# Designing a minibinder for a Saliceae NAC domain protein

The target was a NAC domain-containing protein from Saliceae, a member of a family of plant transcription factors. The sequence used may be just one domain of it.

Target sequence: MASGGQALNVPVLLAGYKFSPDNDDLIVYYLKRKILGQQLPADVITTTDVYASSPDKLPLDDFKGGVPNEWFFFSTRSKDDNIIALDGGYYAIDPEGAGPITWEGKVVGYVKTLNFYQGSSPNGTETEWMVEEFRVNPEFVPINNNDRSTREKIENLVACKISRVQPEPEW

Starting 65-residue minibinder: MEKAIVVVPDAKATKEEILEILRKEIPNVTIKEMKKIPLEEVVKNPDEYQKYAKGGNGIQILEIE

Predicted complex (target, then binder):
Amino acid sequence: MASGGQALNVPVLLAGYKFSPDNDDLIVYYLKRKILGQQLPADVITTTDVYASSPDKLPLDDFKGGVPNEWFFFSTRSKDDNIIALDGGYYAIDPEGAGPITWEGKVVGYVKTLNFYQGSSPNGTETEWMVEEFRVNPEFVPINNNDRSTREKIENLVACKISRVQPEPEW
Amino acid sequence: MEKAIVVVPDAKATKEEILEILRKEIPNVTIKEMKKIPLEEVVKNPDEYQKYAKGGNGIQILEIE
């Protein structure tokens, strides 16, 4: 009789969504699955070399759907320089911004915070840009001994959450 | 009274938050059913859910009227 079945069967996606996973979900459902070549829950994070340029020169518009001043990328960074020097600026690890990430009682990965500075290390001026870099705990990722590509990704593939931090207001 | 299916791309949004948004367009709306699909379920059924999961936290599926 009615067209009620038609109305019931047409989903409406609620507007105003933002991409904002918690840190543990970012590691477990995005980074680990990316390393293993598995499908992601949402195909919204692209890959760029985050540390190849200053943040204002990154292709931030390639990432859509995040909250203002927050962008996500996959990237590659081999271990563990405290400073990544560029022409005219550098990223430096903030040791106070590092730590383990737990999920279901297990350490699934680690975060490191890198702040961006203008000028030459170590005398640069801190900018409003920071990067939270997420790595898996290798013990959390199953390893096939014959899968060199996966072992290299465990060591080098990272997820990056780039933020533009509002400076403390001048009084 | 017509029924509709609404997908919320945020499994962590509360019913109250969702109603606040919905009532801006549909002032007398009620939620008849509400089902949360966590990220674990999204990855097990990507053909069904991936297109809705852009919030990064899973989804909720609502029946409203």

The site comprised the target's loop from Pro11 to Asp22, a helix bearing Asp25, Tyr29, Tyr30 and Arg33, and a second loop from Gln39 to Asp43. All structures and binding effects described here were computed, and none was measured. Each step mutated the running best binder. Below, residues belong to the binder unless assigned to the target.

## The first helix

Step 1 introduced I21K in the first helix, where isoleucine lay against target Leu14. Predicted binding was improved, and the variant became the running best. Lys21 kept that contact and also reached target Tyr17. Lysine's long hydrocarbon stem probably let it cover more of this patch while keeping its charge near water.

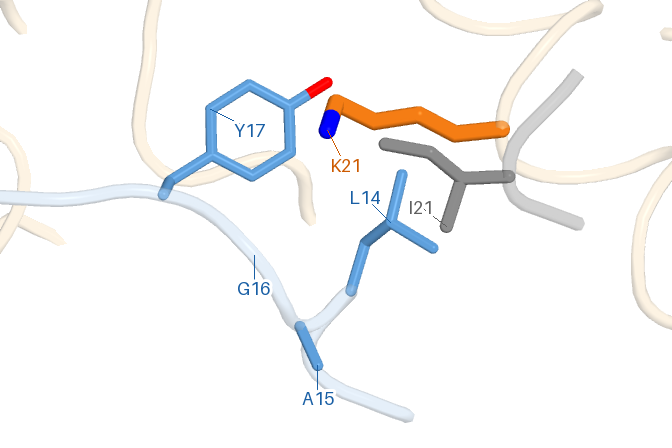
I21K, with the old side chain in gray, the new one in orange, and target Leu14, Ala15, Gly16 and Tyr17 in blue. The close-ups each come from a single predicted structure, whose polar contacts are dashed; the text counts only contacts that most of the models share.

## The second helix and first strand

Step 2 was L39M/V42W/K54W. In the second helix, Leu39 touched target Asp25, Tyr29 and Pro41, and Val42 shared the Pro41 contact. Lys54, in a loop, grazed target Lys18, Phe19 and Ala42. The combination was predicted to be very harmful, and no reliable complex emerged. Two bulky tryptophans may have crowded the interface, though no single mutation could be blamed.

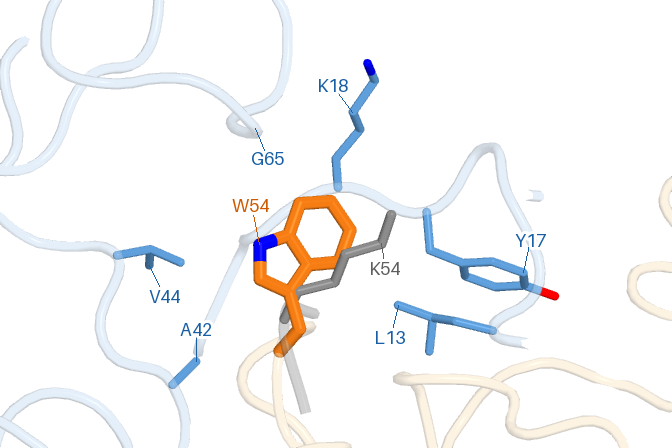
K54W near target Leu13, Tyr17, Lys18 and Ala42.

Step 3 combined V7L/L39N/Q50I. Val7, in the first strand, formed backbone hydrogen bonds with target Val12 and Leu14 and touched target Leu13. Leu39 sat against target Asp25, Tyr29 and Pro41, while Gln50, in the third helix, hydrogen-bonded to target Gln39 and the backbone of target Leu40. The variant was a poorer predicted binder. Leu7 preserved the strand pairing and added target Pro11, and Asn39 hydrogen-bonded to target Asp25. Ile50, however, could offer only nonpolar contact. Losing the glutamine's bonds, or placing a polar group at 39, may have outweighed the gains.

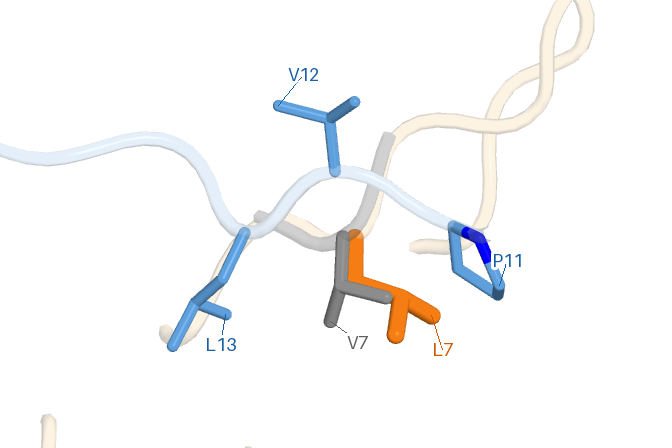
V7L beside target Pro11, Val12 and Leu13.

In step 4, I5L/D10E/K54H changed the strand residue Ile5, which touched target Pro11 and paired with target Val12, the loop residue Asp10, which lay on target Tyr17, and the loosely engaged Lys54. Predicted binding was essentially unchanged. The two conservative replacements kept their contacts, and His54 met target Leu13 without evident benefit.

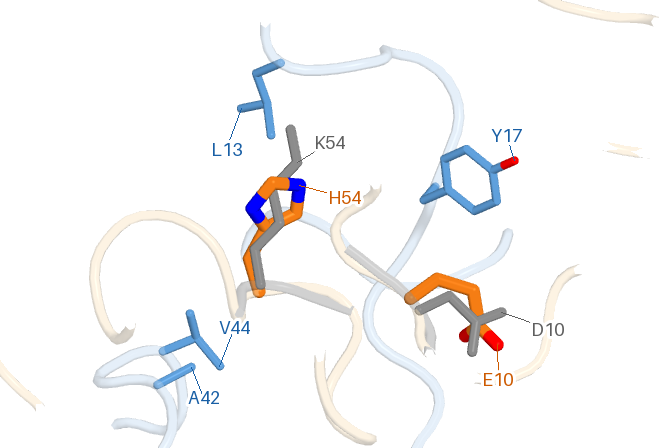
K54H and D10E with target Leu13, Tyr17, Ala42 and Val44.

## The helices and adjoining loops

Step 5 made E25Q/V29A/Q50R. Neither Glu25 in the first helix nor Val29 in a loop had a stable target contact, while Gln50 bonded to target Gln39 and Leu40. The set was predicted to be harmless but no better, and was not retained. Gln25 hydrogen-bonded to the backbone of target Leu13 and Ala15. Arg50 kept the bond to target Leu40 and traded the one to target Gln39 for a salt bridge with target Asp43. These new contacts did not explain the flat result.

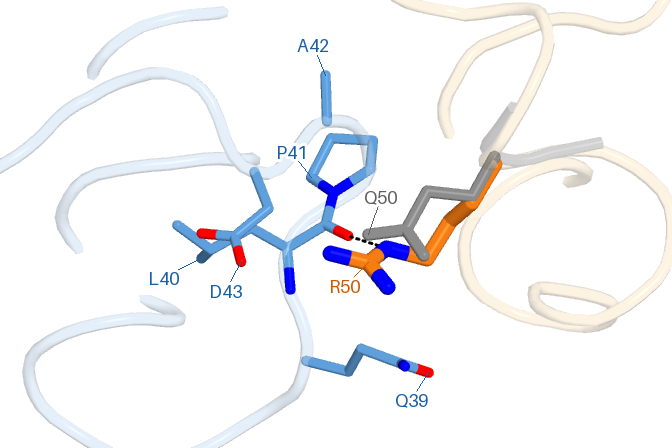
Q50R alongside the target loop from Gln39 to Asp43.

Step 6, E2D/L39T/N57Y, altered Glu2, which brushed target Gly5, Leu39 on target Tyr29 and its neighbors, and the loop residue Asn57, which hydrogen-bonded to the backbone of target Ser20. The mutations were predicted to weaken binding greatly, leaving no dependable pose. Threonine may have been too short and polar for position 39, and tyrosine too large to reproduce the asparagine's bond.

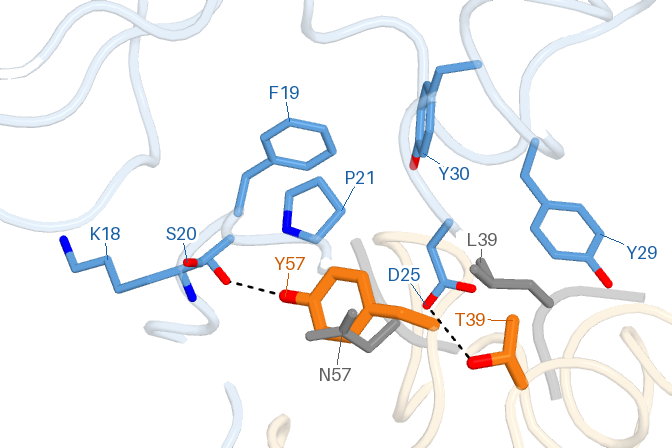
N57Y and L39T with target Ser20, Pro21, Asp25, Tyr29 and Tyr30.

Step 7 brought in P9K/D10E/V43I. Pro9, just past the strand, rested on target Leu13 and Tyr17, Asp10 on target Tyr17, and Val43, in the second helix, on target Arg33 and Pro41. Predicted binding was sharply reduced, and the binder could not be placed with confidence. Because D10E had been tolerated in step 4, losing the rigid proline or enlarging Val43 seemed the likelier cause.

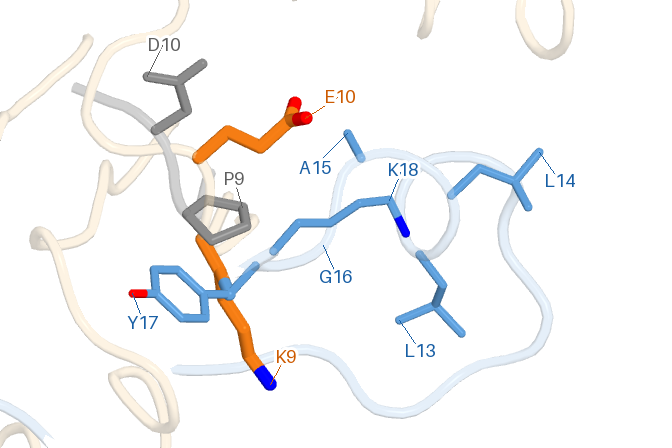
P9K and D10E beside the target loop from Leu13 to Lys18.

In step 8, K54P/L62V/E63V replaced the lightly touching Lys54 and two third-strand residues with no lasting target contact. This was predicted to be harmful. Pro54 still skimmed target Lys18 and Phe19, and neither valine engaged the target, so contacts explained little. Proline may have strained the loop leading into Gly55, whose backbone bonded to target Ser20.

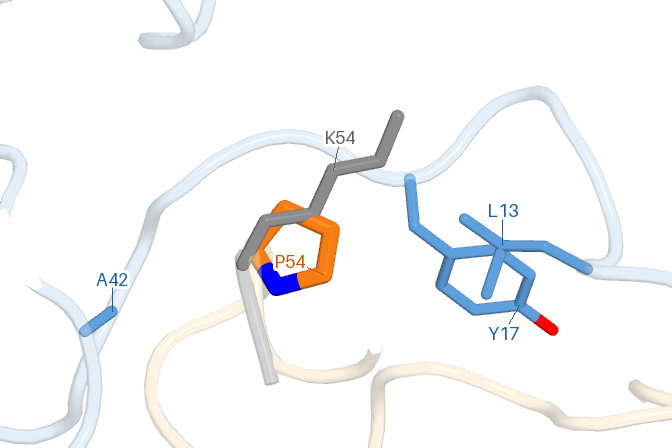
K54P near target Leu13, Tyr17 and Ala42.

## The third helix and the strand

Step 9 tested Q50K alone, replacing the glutamine bonded to target Gln39 and Leu40. It left predicted binding about where it was. Like arginine, lysine kept the backbone bond to target Leu40 and formed a salt bridge with target Asp43. An exposed ion pair often gains little over contact with water, and this one may only have offset the lost bond to target Gln39.

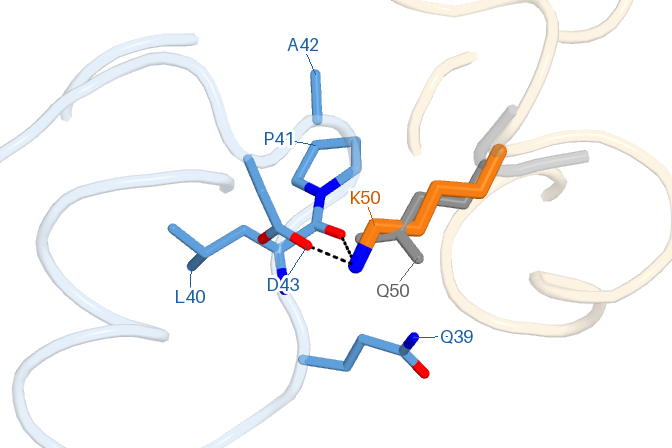
Q50K with target Gln39, Leu40, Pro41, Ala42 and Asp43.

Step 10 was P9I/E40D/Y52V. Pro9 contacted target Leu13 and Tyr17, Glu40 in the second helix hydrogen-bonded to target Tyr29, and Tyr52 in the third covered target Pro11 and Leu13. A much poorer predicted binder resulted, with no credible pose. The shorter side chains at 40 and 52 may have fallen short of their partners, and the proline's constraint was again missing.

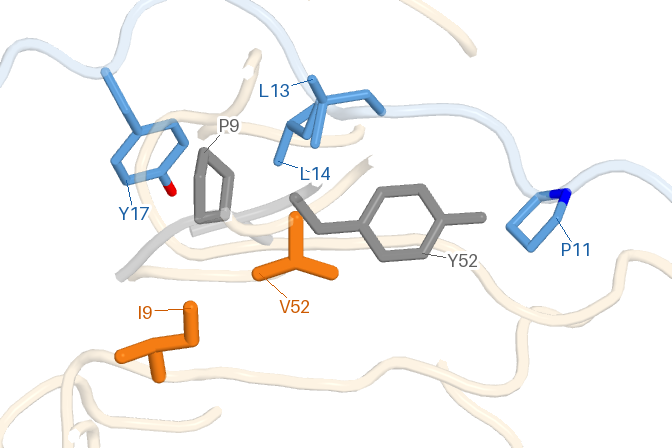
P9I and Y52V, laid onto the earlier design's pose, with target Pro11, Leu13, Leu14 and Tyr17.

Step 11 applied V8M/Q50I/A53M. Val8 in the strand lay against target Leu14 and Tyr17, Gln50 bonded to target Gln39 and Leu40, and the loop residue Ala53 just reached target Pro41 and Ala42. Predicted binding was greatly reduced, and the pose became unreliable. Isoleucine had no side-chain donor for the bonds at 50, and either methionine may have overfilled its space.

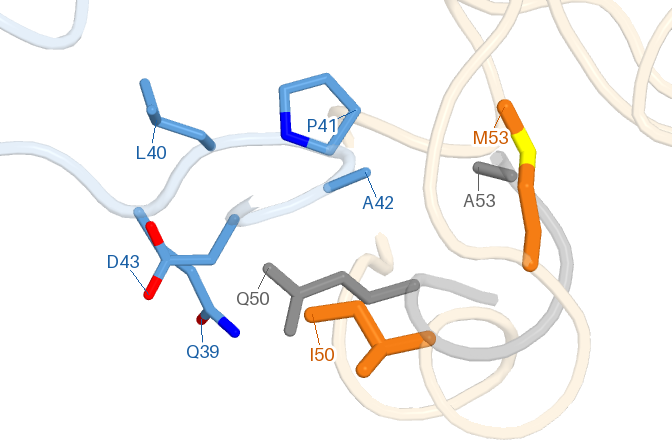
Q50I and A53M beside target Gln39 through Asp43.

Step 12, V8M/Q50W/Y52I, revisited Val8 and Gln50, with those same contacts, along with Tyr52 on target Pro11 and Leu13. These too were predicted to be very harmful, yielding no trustworthy complex. V8M was common to both steps, but the loss of the tyrosine ring or the bulk of Trp50 could equally have been responsible.

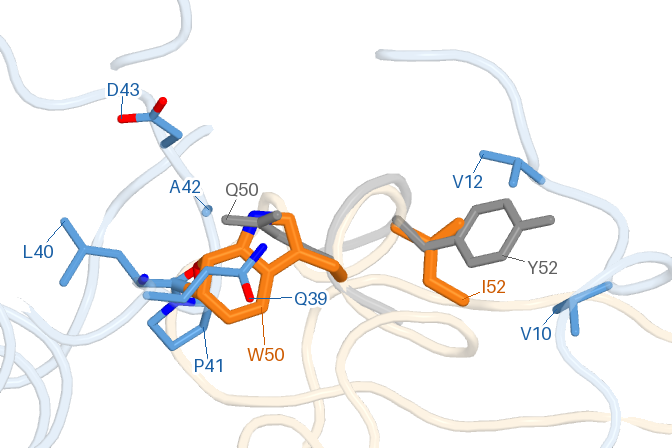
Q50W and Y52I with target Val10, Val12 and Gln39 through Asp43.

## The rim of the interface

Step 13 joined E25Q/V29A/K54I, changing two residues without stable target contacts and the lysine that grazed target Lys18, Phe19 and Ala42. The trio was predicted to strengthen binding and became the running best. Gln25 bonded to the backbone of target Leu13 and Ala15 and touched target Leu14, while Lys21 gained target Gly16. Ala29 stayed clear of the target, and Ile54 made only light contacts, now including target Leu13.

Glutamine's amide can donate hydrogen bonds to backbone carbonyls, which glutamate cannot. Yet E25Q/V29A had brought no gain alongside Q50R, so Ile54 may have contributed, perhaps by removing a positive charge near target Lys18.

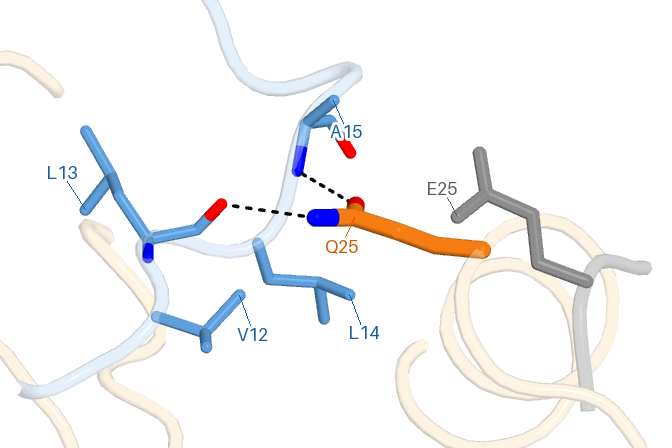
E25Q, with the two binders superimposed, beside target Val12, Leu13, Leu14 and Ala15.

Step 14 made P46L/I59L/L62V. Pro46, in the third helix, touched target Gln39, while the other two, in the third strand, had no persistent target contact. Predicted binding was practically unchanged, so the running best stayed. Leu46 kept the contact, and the Gly56 backbone gained a hydrogen bond to target Tyr30. Losses may have cancelled this: Gln25 let go of target Leu13 and Leu14, and Gln50 lost its bond to target Gln39.

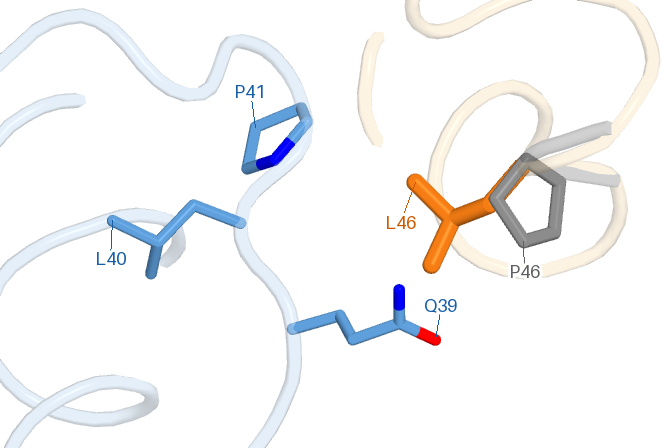
P46L near target Gln39, Leu40 and Pro41.

## The paired strand and nearby loops

Step 15 combined V7M/P46L/E63V. Val7 paired with target Val12 and Leu14 and touched target Leu13, Pro46 met target Gln39, and Glu63 had no regular partner on the target. The variant was a better predicted binder and took over as the running best. Met7 kept the pairing, with its side chain now on target Pro11. The bond from Gly56 to target Tyr30 reappeared, while those from Gln50 to target Gln39 and from Asn57 to target Asp22 were lost. Methionine's flexible reach was a plausible source of the gain, though it was never tested alone.

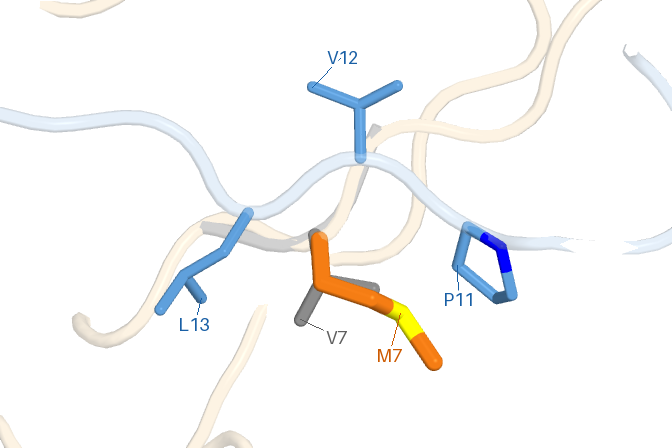
V7M beside target Pro11, Val12 and Leu13.

Step 16 was M7Q/K21I/Q25Y. Met7 lay on target Pro11 within the paired strand, Lys21 on target Leu14, Gly16 and Tyr17, and Gln25 bonded to the backbone of target Leu13 and Ala15. The mutations were predicted to weaken binding severely. The pose shifted, and the strand slipped by one residue, so that Gln7 paired with target Pro11 and Leu13. Ile5 lost its pairing, Ile21 touched only target Leu13, and Tyr25 found no stable partner. Together, the original side chains had probably held the strand in register.

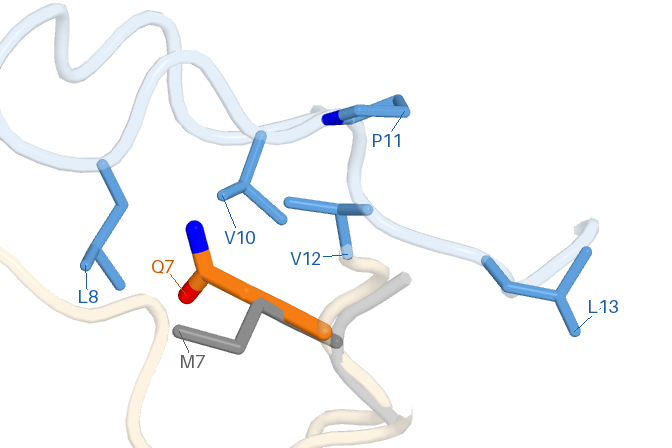
M7Q with target Leu8, Val10, Pro11, Val12 and Leu13.

In step 17, K12M/Q50E/A53L replaced the loop lysine that formed salt bridges with target Asp22 and Asp25, the glutamine bonded to the backbone of target Leu40, and the alanine skimming target Pro41 and Ala42. Predicted binding was drastically reduced, with no convincing pose. Methionine could not form those salt bridges, Glu50 may have been repelled by target Asp43, and leucine may have been too large at 53.

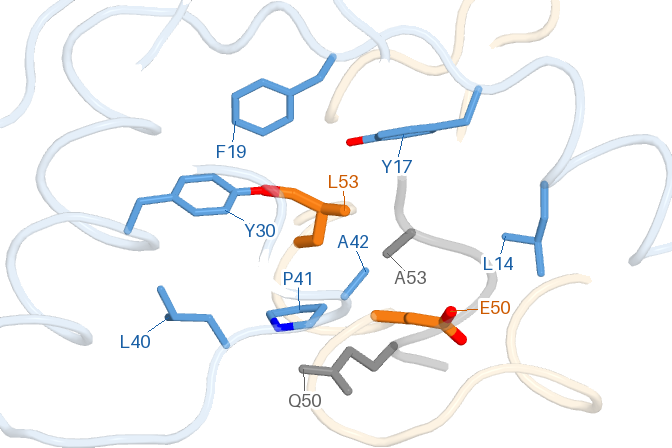
Q50E and A53L with target Phe19, Tyr30, Leu40, Pro41 and Ala42.

## The whole interface

The best design overall came from step 15 and carried V7M/I21K/E25Q/V29A/P46L/K54I/E63V. It was a far better predicted binder than the starting design, with a confidently modelled interface.

Final sequence: MEKAIVMVPDAKATKEEILEKLRKQIPNATIKEMKKIPLEEVVKNLDEYQKYAIGGNGIQILVIE

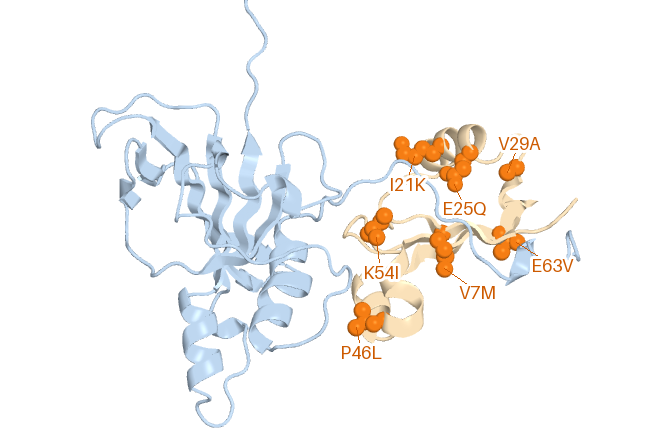
The final complex, with the target in pale blue, the binder in pale orange, and side chains that differ from the start as orange spheres.

The predictions favored a binder strand whose positions 5 and 7 paired with target Val12 and Leu14. Nonpolar side chains at 5, 7, 8 and 9, together with Tyr52, covered target Pro11, Leu13, Leu14 and Tyr17. A long lysine at 21, the only gain isolated to one mutation, and a hydrogen-bond donor at 25 flanked this strand.

Elsewhere, the predictions favored keeping Leu39, Val42 and Val43 around target Pro41, Glu40 at target Tyr29, a positive charge at 12 for target Asp22 and Asp25, and Gly55 and Asn57 against the backbone of target Ser20. Position 50 suited a long donor (glutamine, lysine or arginine) that could reach the backbone of target Leu40.

Changes to avoid, all inferred from combined mutations, included replacing Pro9, shrinking Tyr52, putting small polar residues at 39, enlarging 8 or 53, and placing hydrophobic or acidic residues at 50.